User: The target is a transcriptional regulator PadR-like family protein from Bacillales.

Target sequence: MKKNEQLTDLMFYIMSALAKPRHGYAMMNLIEETSNGLITIGPASMYTIIKKLLNNQWIYLFDDSDSRRKVYTLTEQGRTILKEEIQLRKQMIQLAEQEMEER

Starting binder: MSDDDFSEEEREGYELFGELFDEILREALDEDGELDEEKADKIAEKLNKKIKKLSPEAYNAAKEAFELFGGEEYLKLWEKWAKAAKAQ

Folding the sequences together gives this model.
Amino acid sequence: MKKNEQLTDLMFYIMSALAKPRHGYAMMNLIEETSNGLITIGPASMYTIIKKLLNNQWIYLFDDSDSRRKVYTLTEQGRTILKEEIQLRKQMIQLAEQEMEER
Amino acid sequence: MSDDDFSEEEREGYELFGELFDEILREALDEDGELDEEKADKIAEKLNKKIKKLSPEAYNAAKEAFELFGGEEYLKLWEKWAKAAKAQ
């Protein structure tokens, strides 16, 4: 992953939700529930993000046998991108916590 | 790829998709979670003027979004709603 192509927060949430196979409605519900309602993603925003992730080959169509929903999950490349982003965010949090403690 | 990479026509299309699909999820599913097509048709009918005026690019963006989220069933519904809106 290029250093100047950091994931947006919404892309991070959606890729996290797709670590297991999920359809769009299930993704929206998981993210809203785990954020206690602070993060909501509507269908239009979900569409733009899913399209971007598909174009980057970070997710793929896992199952489309149900005529009412399509199921997606991370590719191996997508899993690598997410793991790197998790480490970056841990370092960001560590810096913030260290500096907040020094008075 | 950012939101800036979508044309204004593409945005109009997928935003219309979002408005329709969100209301369908809230209002047009029965107790078993199955689609109530008559309710969905009435929701789409409220948006006939917007659907009728879509450029070809906006139309195709909405079509892609319905297919991507709802599969073939919703793609067929989108085509039905577009045909009905043009007949008005």
């Amino acid at each position: 992953m290029k250093k100047n192509e950091q994931l947006t927060d919404l892309m991070f949430y959606i890729m996290s939700a797709l670590a297991k196979p999920r359809h769009g409605y299930a993704m929206m519900n998981l993210i809203e529930e785990t954020s206690n309602g602070l993060i909501t993603i509507g269908p239009a925003s979900m569409y733009t993000i899913i399209k971007k992730l598909l174009n980057n080959q970070w997710i793929y169509l896992f199952d489309d046998s149900d005529s009412r929903r399509k199921v997606y999950t991370l590719t191996e490349q997508g899993r690598t991108i997410l793991k790197e982003e998790i480490q970056l965010r841990k370092q960001m949090i560590q810096l913030a916590e260290q500096e907040m403690e020094e008075r | 790829m950012s939101d800036d990479d979508f044309s204004e026509e593409e945005r109009e299309g997928y935003e219309l998709f979002g408005e329709l699909f969100d209301e369908i999820l809230r209002e047009a599913l029965d107790e078993d979670g199955e689609l109530d097509e008559e309710k969905a048709d009435k929701i789409a009918e409220k948006l006939n003027k917007k659907i009728k005026k879509l450029s070809p690019e906006a139309y195709n963006a909405a079509k892609e979004a319905f297919e991507l989220f709802g599969g073939e069933e919703y793609l067929k519904l989108w085509e039905k709603w577009a045909k009905a809106a043009k007949a008005q």

Every structure and binding outcome here is a computed prediction, not a measurement.

The first trial makes M1E, A65H and G71R in the binder. M1 has no stable contact, A65 rests on target Y47, and G71 grazes target S67 and R68. Are these replacements likely to reinforce the interaction?

Reply: No, it is likely undermined, and badly. The variant cannot be placed reliably, so its contacts are unknown. Larger side chains at two small interface positions may crowd the target.

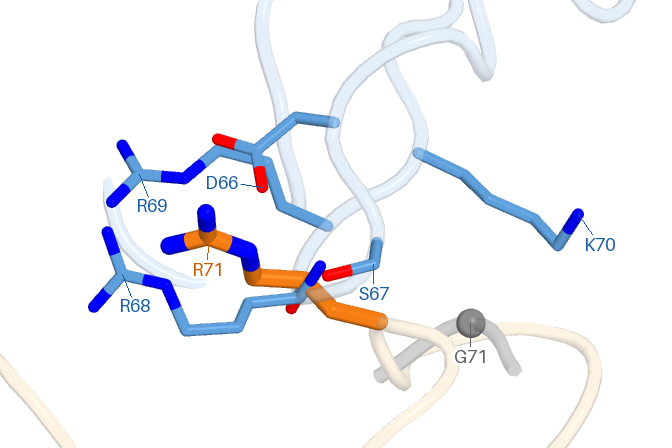
G71R overlaid on the earlier pose near target S67, R68 and R69, with the old side chain gray, the new one orange and target residues blue. Throughout, dashed lines are the polar contacts of just the one model drawn; the text counts only contacts that most of the models share.

User: Binder E34 forms a salt bridge with target R68. L68 touches target Y47, I50 and Y72, and E72 shares a backbone hydrogen bond with target S67. Judge the E34D, L68T, E72K variant: does binding drop?

Reply: Yes, predicted binding drops steeply, and no trustworthy pose emerges. Shortening one acid and reversing another's charge may suit the target's basic R68 to K70 loop poorly.

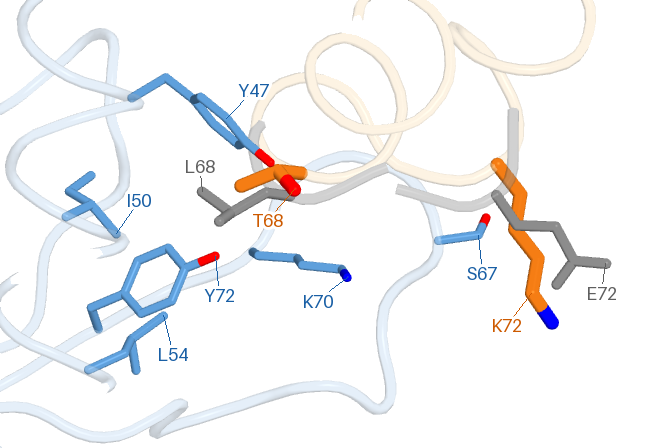
L68T and E72K with target Y47, I50, S67 and Y72.

User: Binder D22 lies against target P43, while M1 has no regular partner. Indicate whether M1W with D22W raises, lowers or preserves binding.

Reply: The pair is predicted to lower it. Tryptophan may be too bulky beside target P43, but the pose is too uncertain to tell.

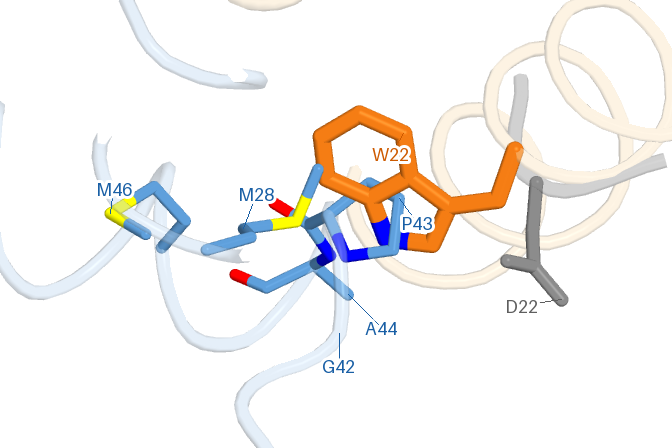
D22W overlaid on the earlier pose near target M28, P43 and A44.

User: Binder Y14 covers target Y47 and T48, A65 meets target Y47, and E72 bonds to target S67. Do Y14I, A65I and E72H give better affinity than the running best?

Reply: No, poorer predicted affinity, so the starting design stays. With no dependable pose, there are no contacts to explain the loss.

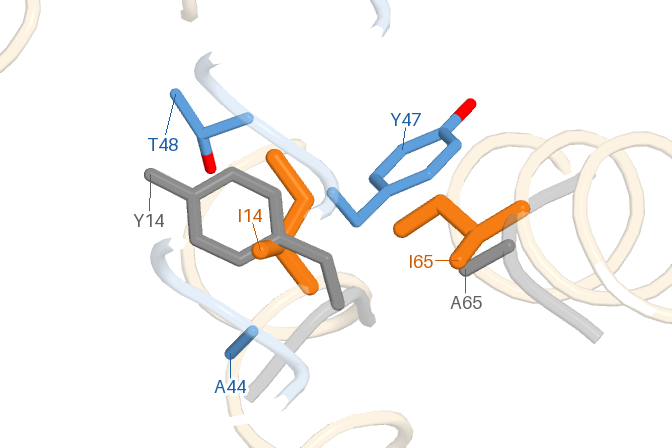
Y14I and A65I with target A44, Y47 and T48.

User: Binder L25 touches target Y25, and L68 sits among target Y47, I50 and Y72. Does the L25Y, L68T variant retain less affinity than the running best?

Reply: No, it is predicted to hold more, and both replacements carry forward. The new tyrosine reaches target Y25 and M28. Binder T68 keeps target Y47 and a backbone hydrogen bond to target Y72, while binder F69 takes over target I50. Binder F17 gains target A44, though E64 loses its hydrogen bond to target Y47. Broader packing may outweigh the losses, but neither replacement is tested alone.

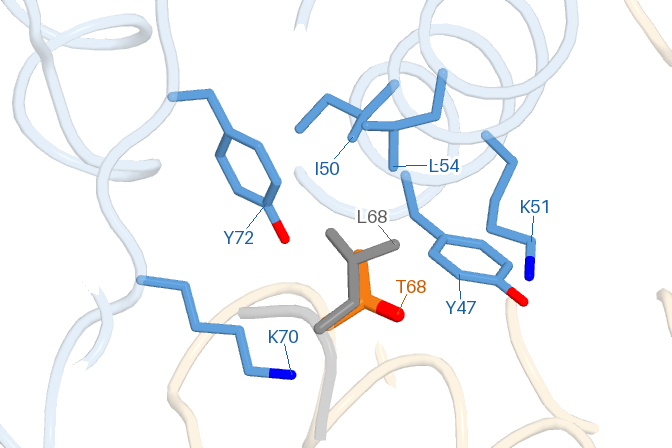
L68T with target Y47, I50 and Y72.

User: Binder M1 now brushes target K52, and binder I43 has no lasting target contact. Claim: the M1Q, I43V variant and the running best bind about equally. True or false?

Reply: False; the variant is predicted to bind worse. Neither new residue engages the target consistently, so the contacts do not explain it.

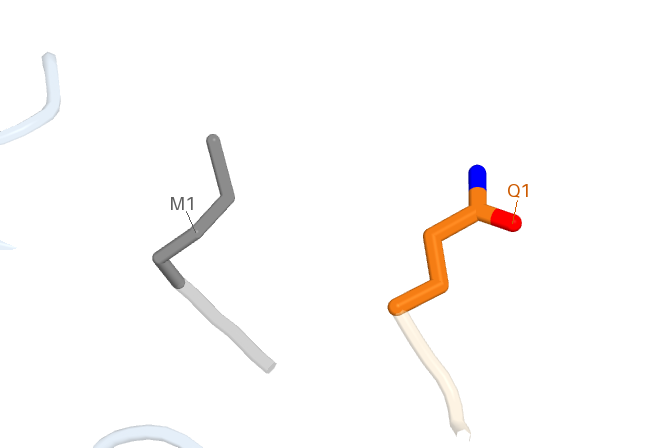
M1Q, with the old binder overlaid on the new pose and no target residue near enough to draw.

User: Binder Y14 lies on target Y47 and T48, F21 meets target P43, and G70 skims target S67 to R69. Are Y14F, F21V and G70L likely to reinforce the interaction?

Reply: Yes, it is likely reinforced, and this becomes the running best. F14 keeps the same partners. V21 keeps target P43 and adds packing and a backbone hydrogen bond with target Y25. L70, ending the third helix, also meets that tyrosine and pairs its backbone with target R69 and K70. Enclosing the ring while securing the loop plausibly helps, though the credit cannot be divided.

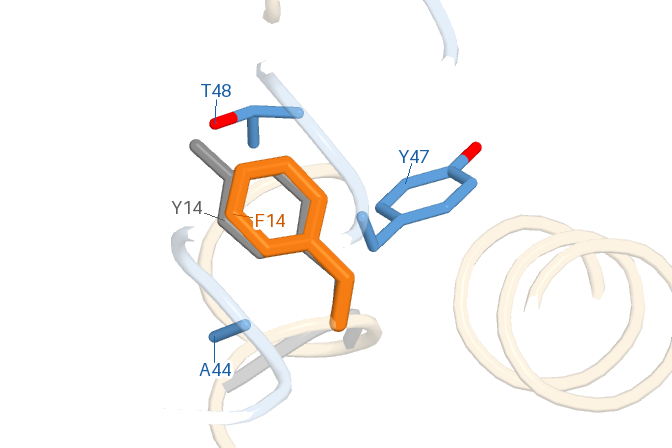
Y14F with target A44, Y47 and T48.

User: The next trial reverts binder F14, on target Y47 and T48, and V21, on target Y25 and P43, and alters the noncontacting I43. Judge F14Y, V21F and I43V: does binding drop?

Reply: Yes, modelled binding drops sharply. Y14 misses target T48, and F21 gains target M28 but loses the hydrogen bond to target Y25. The salt bridge from binder R26 to target E32 also goes. The larger ring at 21 may displace the first helix, although I43V has now appeared in two losing variants.

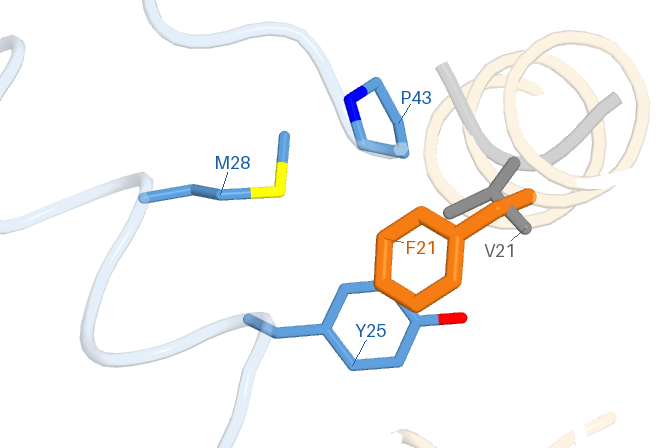
V21F with target Y25, M28 and P43.

User: Binder G18 grazes target P43 and A44, R26 pairs with target E32, and F69 nestles among target G24, M28, P43, M46 and I50. Do G18Y, R26K and F69L raise, lower or preserve binding?

Reply: They lower predicted binding greatly, and the pose moves. Y18 meets target Y25, M28 and P43, while K26 loses the salt bridge. L69 bonds through its backbone to target G24 and Y25 but packs only against G24 and M46. Added bulk at 18 and a less filled pocket at 69 may both contribute.

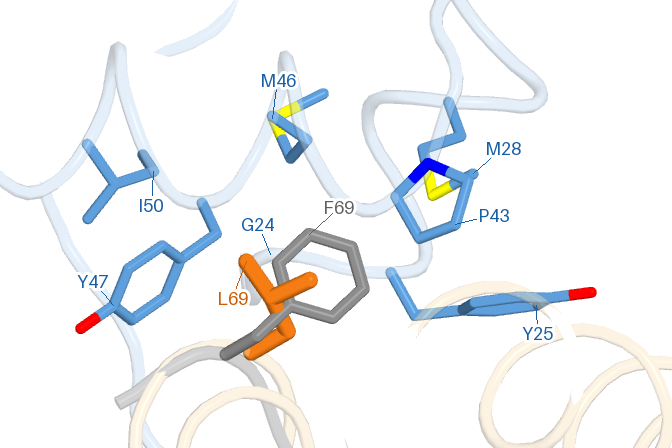
F69L with target G24, M28, M46 and I50.

User: Binder A65 rests on target Y47, I24 just reaches target Y25, and G71 brushes target S67 and K70. Do I24M, A65Y and G71E give better affinity than the running best?

Reply: No, far poorer computed affinity. The binder shifts: Y65 lands on target P43, E71 engages target R68, and M24 has no stable partner. Binder F17 leaves target P43 and A44. Position 65 may lack room, since histidine and isoleucine there also come with losses.

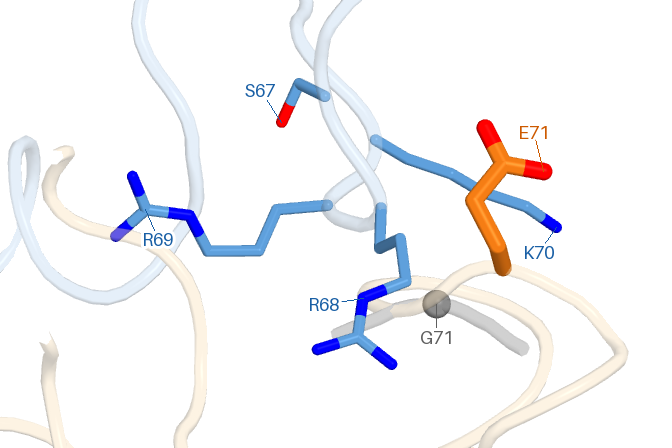
G71E with target S67, R68, R69 and K70.

User: Binder F6 touches target T48, and binder Y25 spans target Y25, M28 and N29. Does the F6H, Y25I variant retain less affinity than the running best?

Reply: Yes, it is expected to retain much less. H6 disengages, and I25 keeps target Y25 and M28 but not N29. Binder F14 also loses target T48, and V21 loses target Y25. A more polar ring at 6 and a beta-branched side chain within the helix could each loosen the packing.

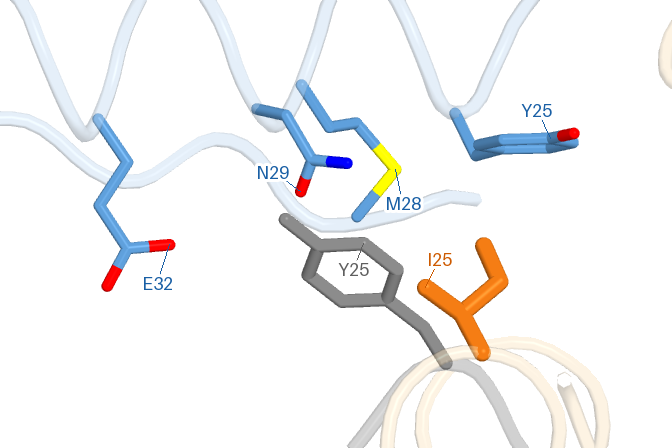
Binder Y25I with target Y25, M28, N29 and E32.

User: Binder D22 sits against target P43, and R26 pairs with target E32. Claim: the D22N, R26A variant and the running best bind about equally. True or false?

Reply: False; predicted binding is worse. N22 still touches target P43, but alanine cannot form the salt bridge, and binder V21 and L70 come off target Y25. The charge pair may help hold the first helix in position.

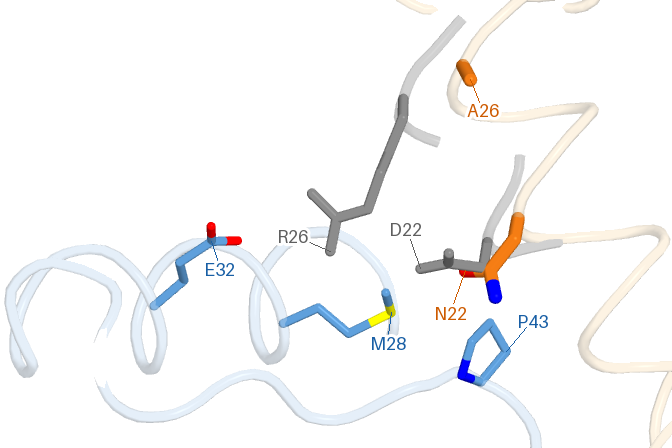
D22N and R26A with target M28, E32 and P43.

User: Binder F17 covers target P43 and A44, R26 bridges to target E32, and E67 hardly reaches target K70. Are F17L, R26V and E67D likely to reinforce the interaction?

Reply: No, it is likely undermined severely. D67 gains a salt bridge and a backbone hydrogen bond with target K70, but L17 loses target A44 and V26 loses target E32. Backbone bonds from binder V21 to target Y25 and binder L70 to target R69 also disappear. Those losses probably outweigh the new charge pair.

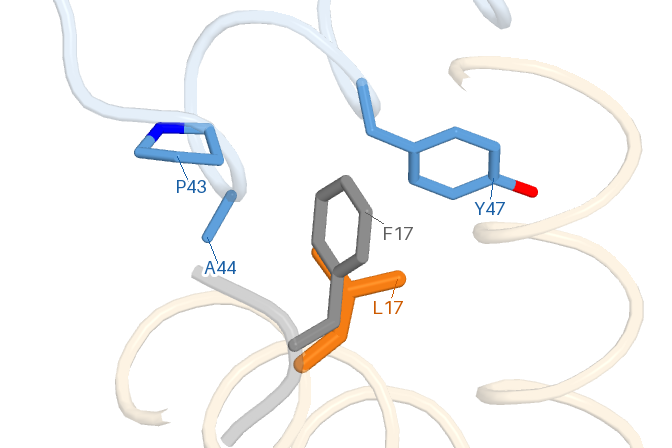
F17L with target P43, A44 and Y47.

User: Binder V21 contacts target Y25 and P43, and R26 holds target E32. Judge the V21F, R26V variant: does binding drop?

Reply: Yes, it is predicted to drop a long way. F21 again reaches target M28 while losing the hydrogen bond to target Y25, and V26 has no partner. Both replacements recur from losing variants, so either could be responsible.

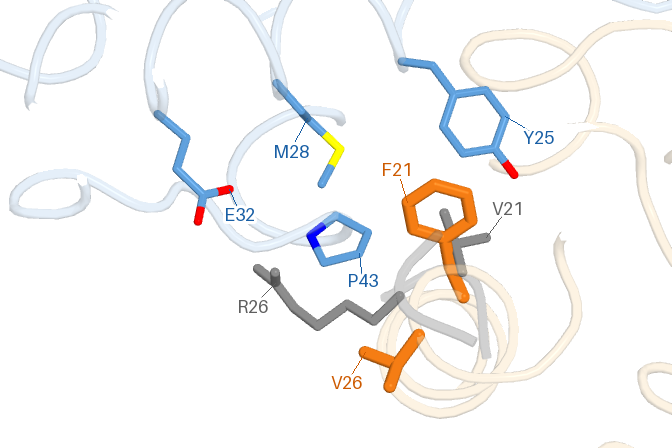
V21F and R26V with target Y25, M28, E32 and P43.

User: Binder E67 only skims target K70, and W78 and K86, in the binder's fourth helix, have no regular target contact. Indicate whether E67D, W78F and K86R raise, lower or preserve binding.

Reply: They raise predicted binding, and all three join the running best. D67 again forms a salt bridge and a backbone hydrogen bond with target K70, while F78 and R86 stay off the interface. Binder F17 gains target Y47 and Y74 gains target Y25, though F69 leaves target P43. The shorter acid may fit the lysine better, but the other two replacements could act indirectly.

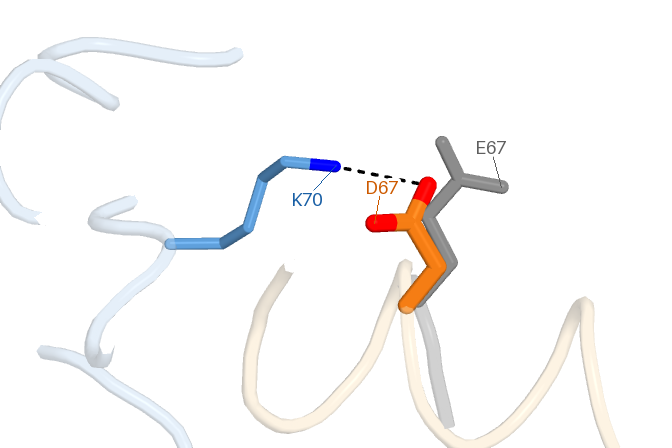
E67D with target K70.

User: Binder F69 fills the space among target G24, M28, M46 and I50, and Y74 leans on target Y25. Do F69M and Y74L give better affinity than the running best?

Reply: No, much poorer modelled affinity. M69 touches target M46, Y47 and I50 but misses G24 and M28. Binder L74 and V21 both lack contact with target Y25. A flexible methionine probably fills this pocket less well than a broad, rigid ring.

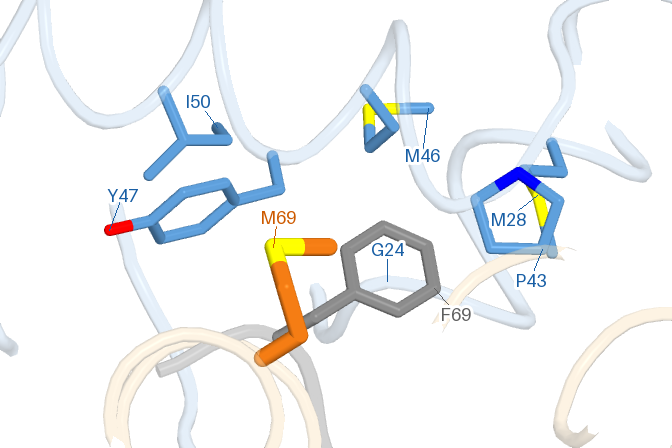
F69M with target G24, M28, M46 and I50.

User: Binder F69 occupies that same pocket, L70 holds target Y25, R69 and K70, and M1 has no stable partner. Does the M1W, F69V, L70I variant retain less affinity than the running best?

Reply: Yes, far less is predicted. V69 reaches only target M46 and Y47, I70 keeps just the backbone bond to target K70, and W1 stays unengaged. Valine is probably too short for the pocket, and adjacent beta-branched residues may strain the helix end.

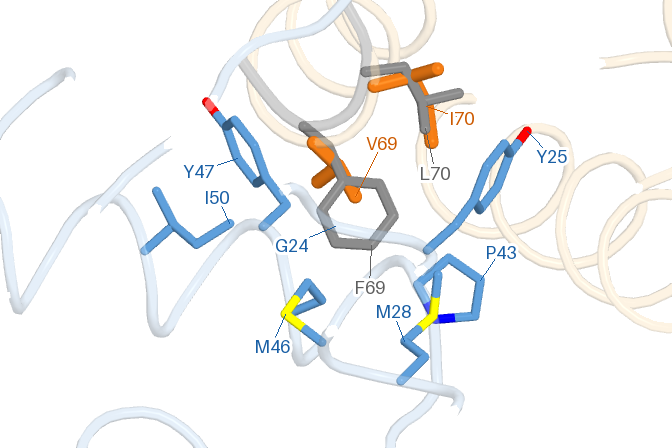
F69V and L70I with target Y25, M46, Y47 and I50.

User: Binder F14 lies on target Y47 and T48. Binder Y25 touches target Y25 and M28 and hydrogen-bonds to target N29. Claim: the F14Y, Y25L variant and the running best bind about equally. True or false?

Reply: True, about equally in the predictions, and the running best stays. Y14 and L25 keep the packing partners, although the bond to target N29 goes and binder V21 leaves target Y25. New contacts from binder F6 to target Y47 and K51 may compensate. Since this reverses two accepted replacements, neither looks essential in this background.

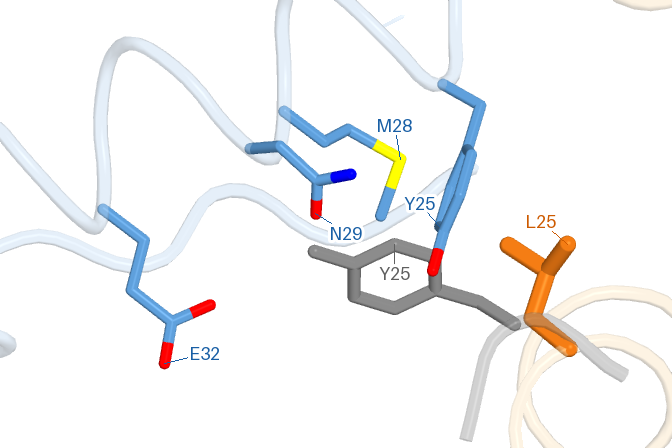
Binder Y25L with target Y25, M28, N29 and E32.

User: Which design is best overall?

Reply: The one carrying Y14F, F21V, L25Y, E67D, L68T, G70L, W78F and K86R. It is predicted to bind far better than the start, with a confidently modelled interface.

Final sequence: MSDDDFSEEEREGFELFGELVDEIYREALDEDGELDEEKADKIAEKLNKKIKKLSPEAYNAAKEAFDTFLGEEYLKLFEKWAKAARAQ

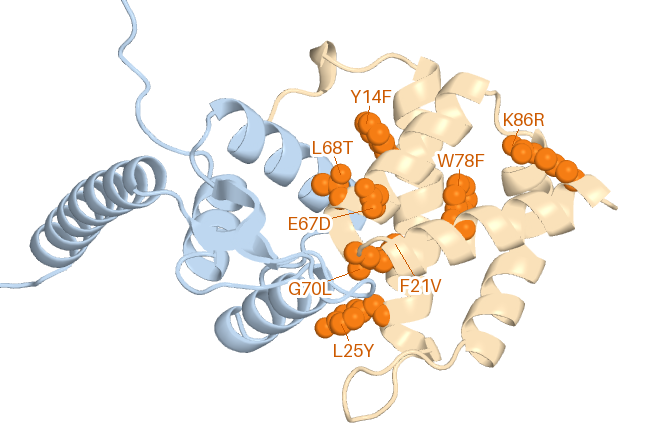
The whole final complex, with the target pale blue, the binder pale orange and side chains that differ from the start as orange spheres.

User: What does this target want from a binder?

Reply: Replacements come in groups, so each position's preference is an inference. The predictions favor a hydrophobic center, with binder F69 in the pocket of target G24, M28, M46 and I50. They favor aromatic rings at binder 6, 14 and 17 along the target's P43 to T48 helix, and binder V21, L70 and Y74 around target Y25. Phenylalanine or tyrosine appears acceptable at binder 14, as does tyrosine or leucine at 25.

Around that center, they favor complementary charges: binder R26 with target E32, binder D67 with target K70, and binder E34 with target R68 and R69. Backbone hydrogen bonds from binder 70, 72 and 73 secure the target's S67 to K70 loop.

They disfavor added bulk at binder 18, 21, 65 and 71, giving up the ring at 69, and replacing the arginine at 26, even with lysine.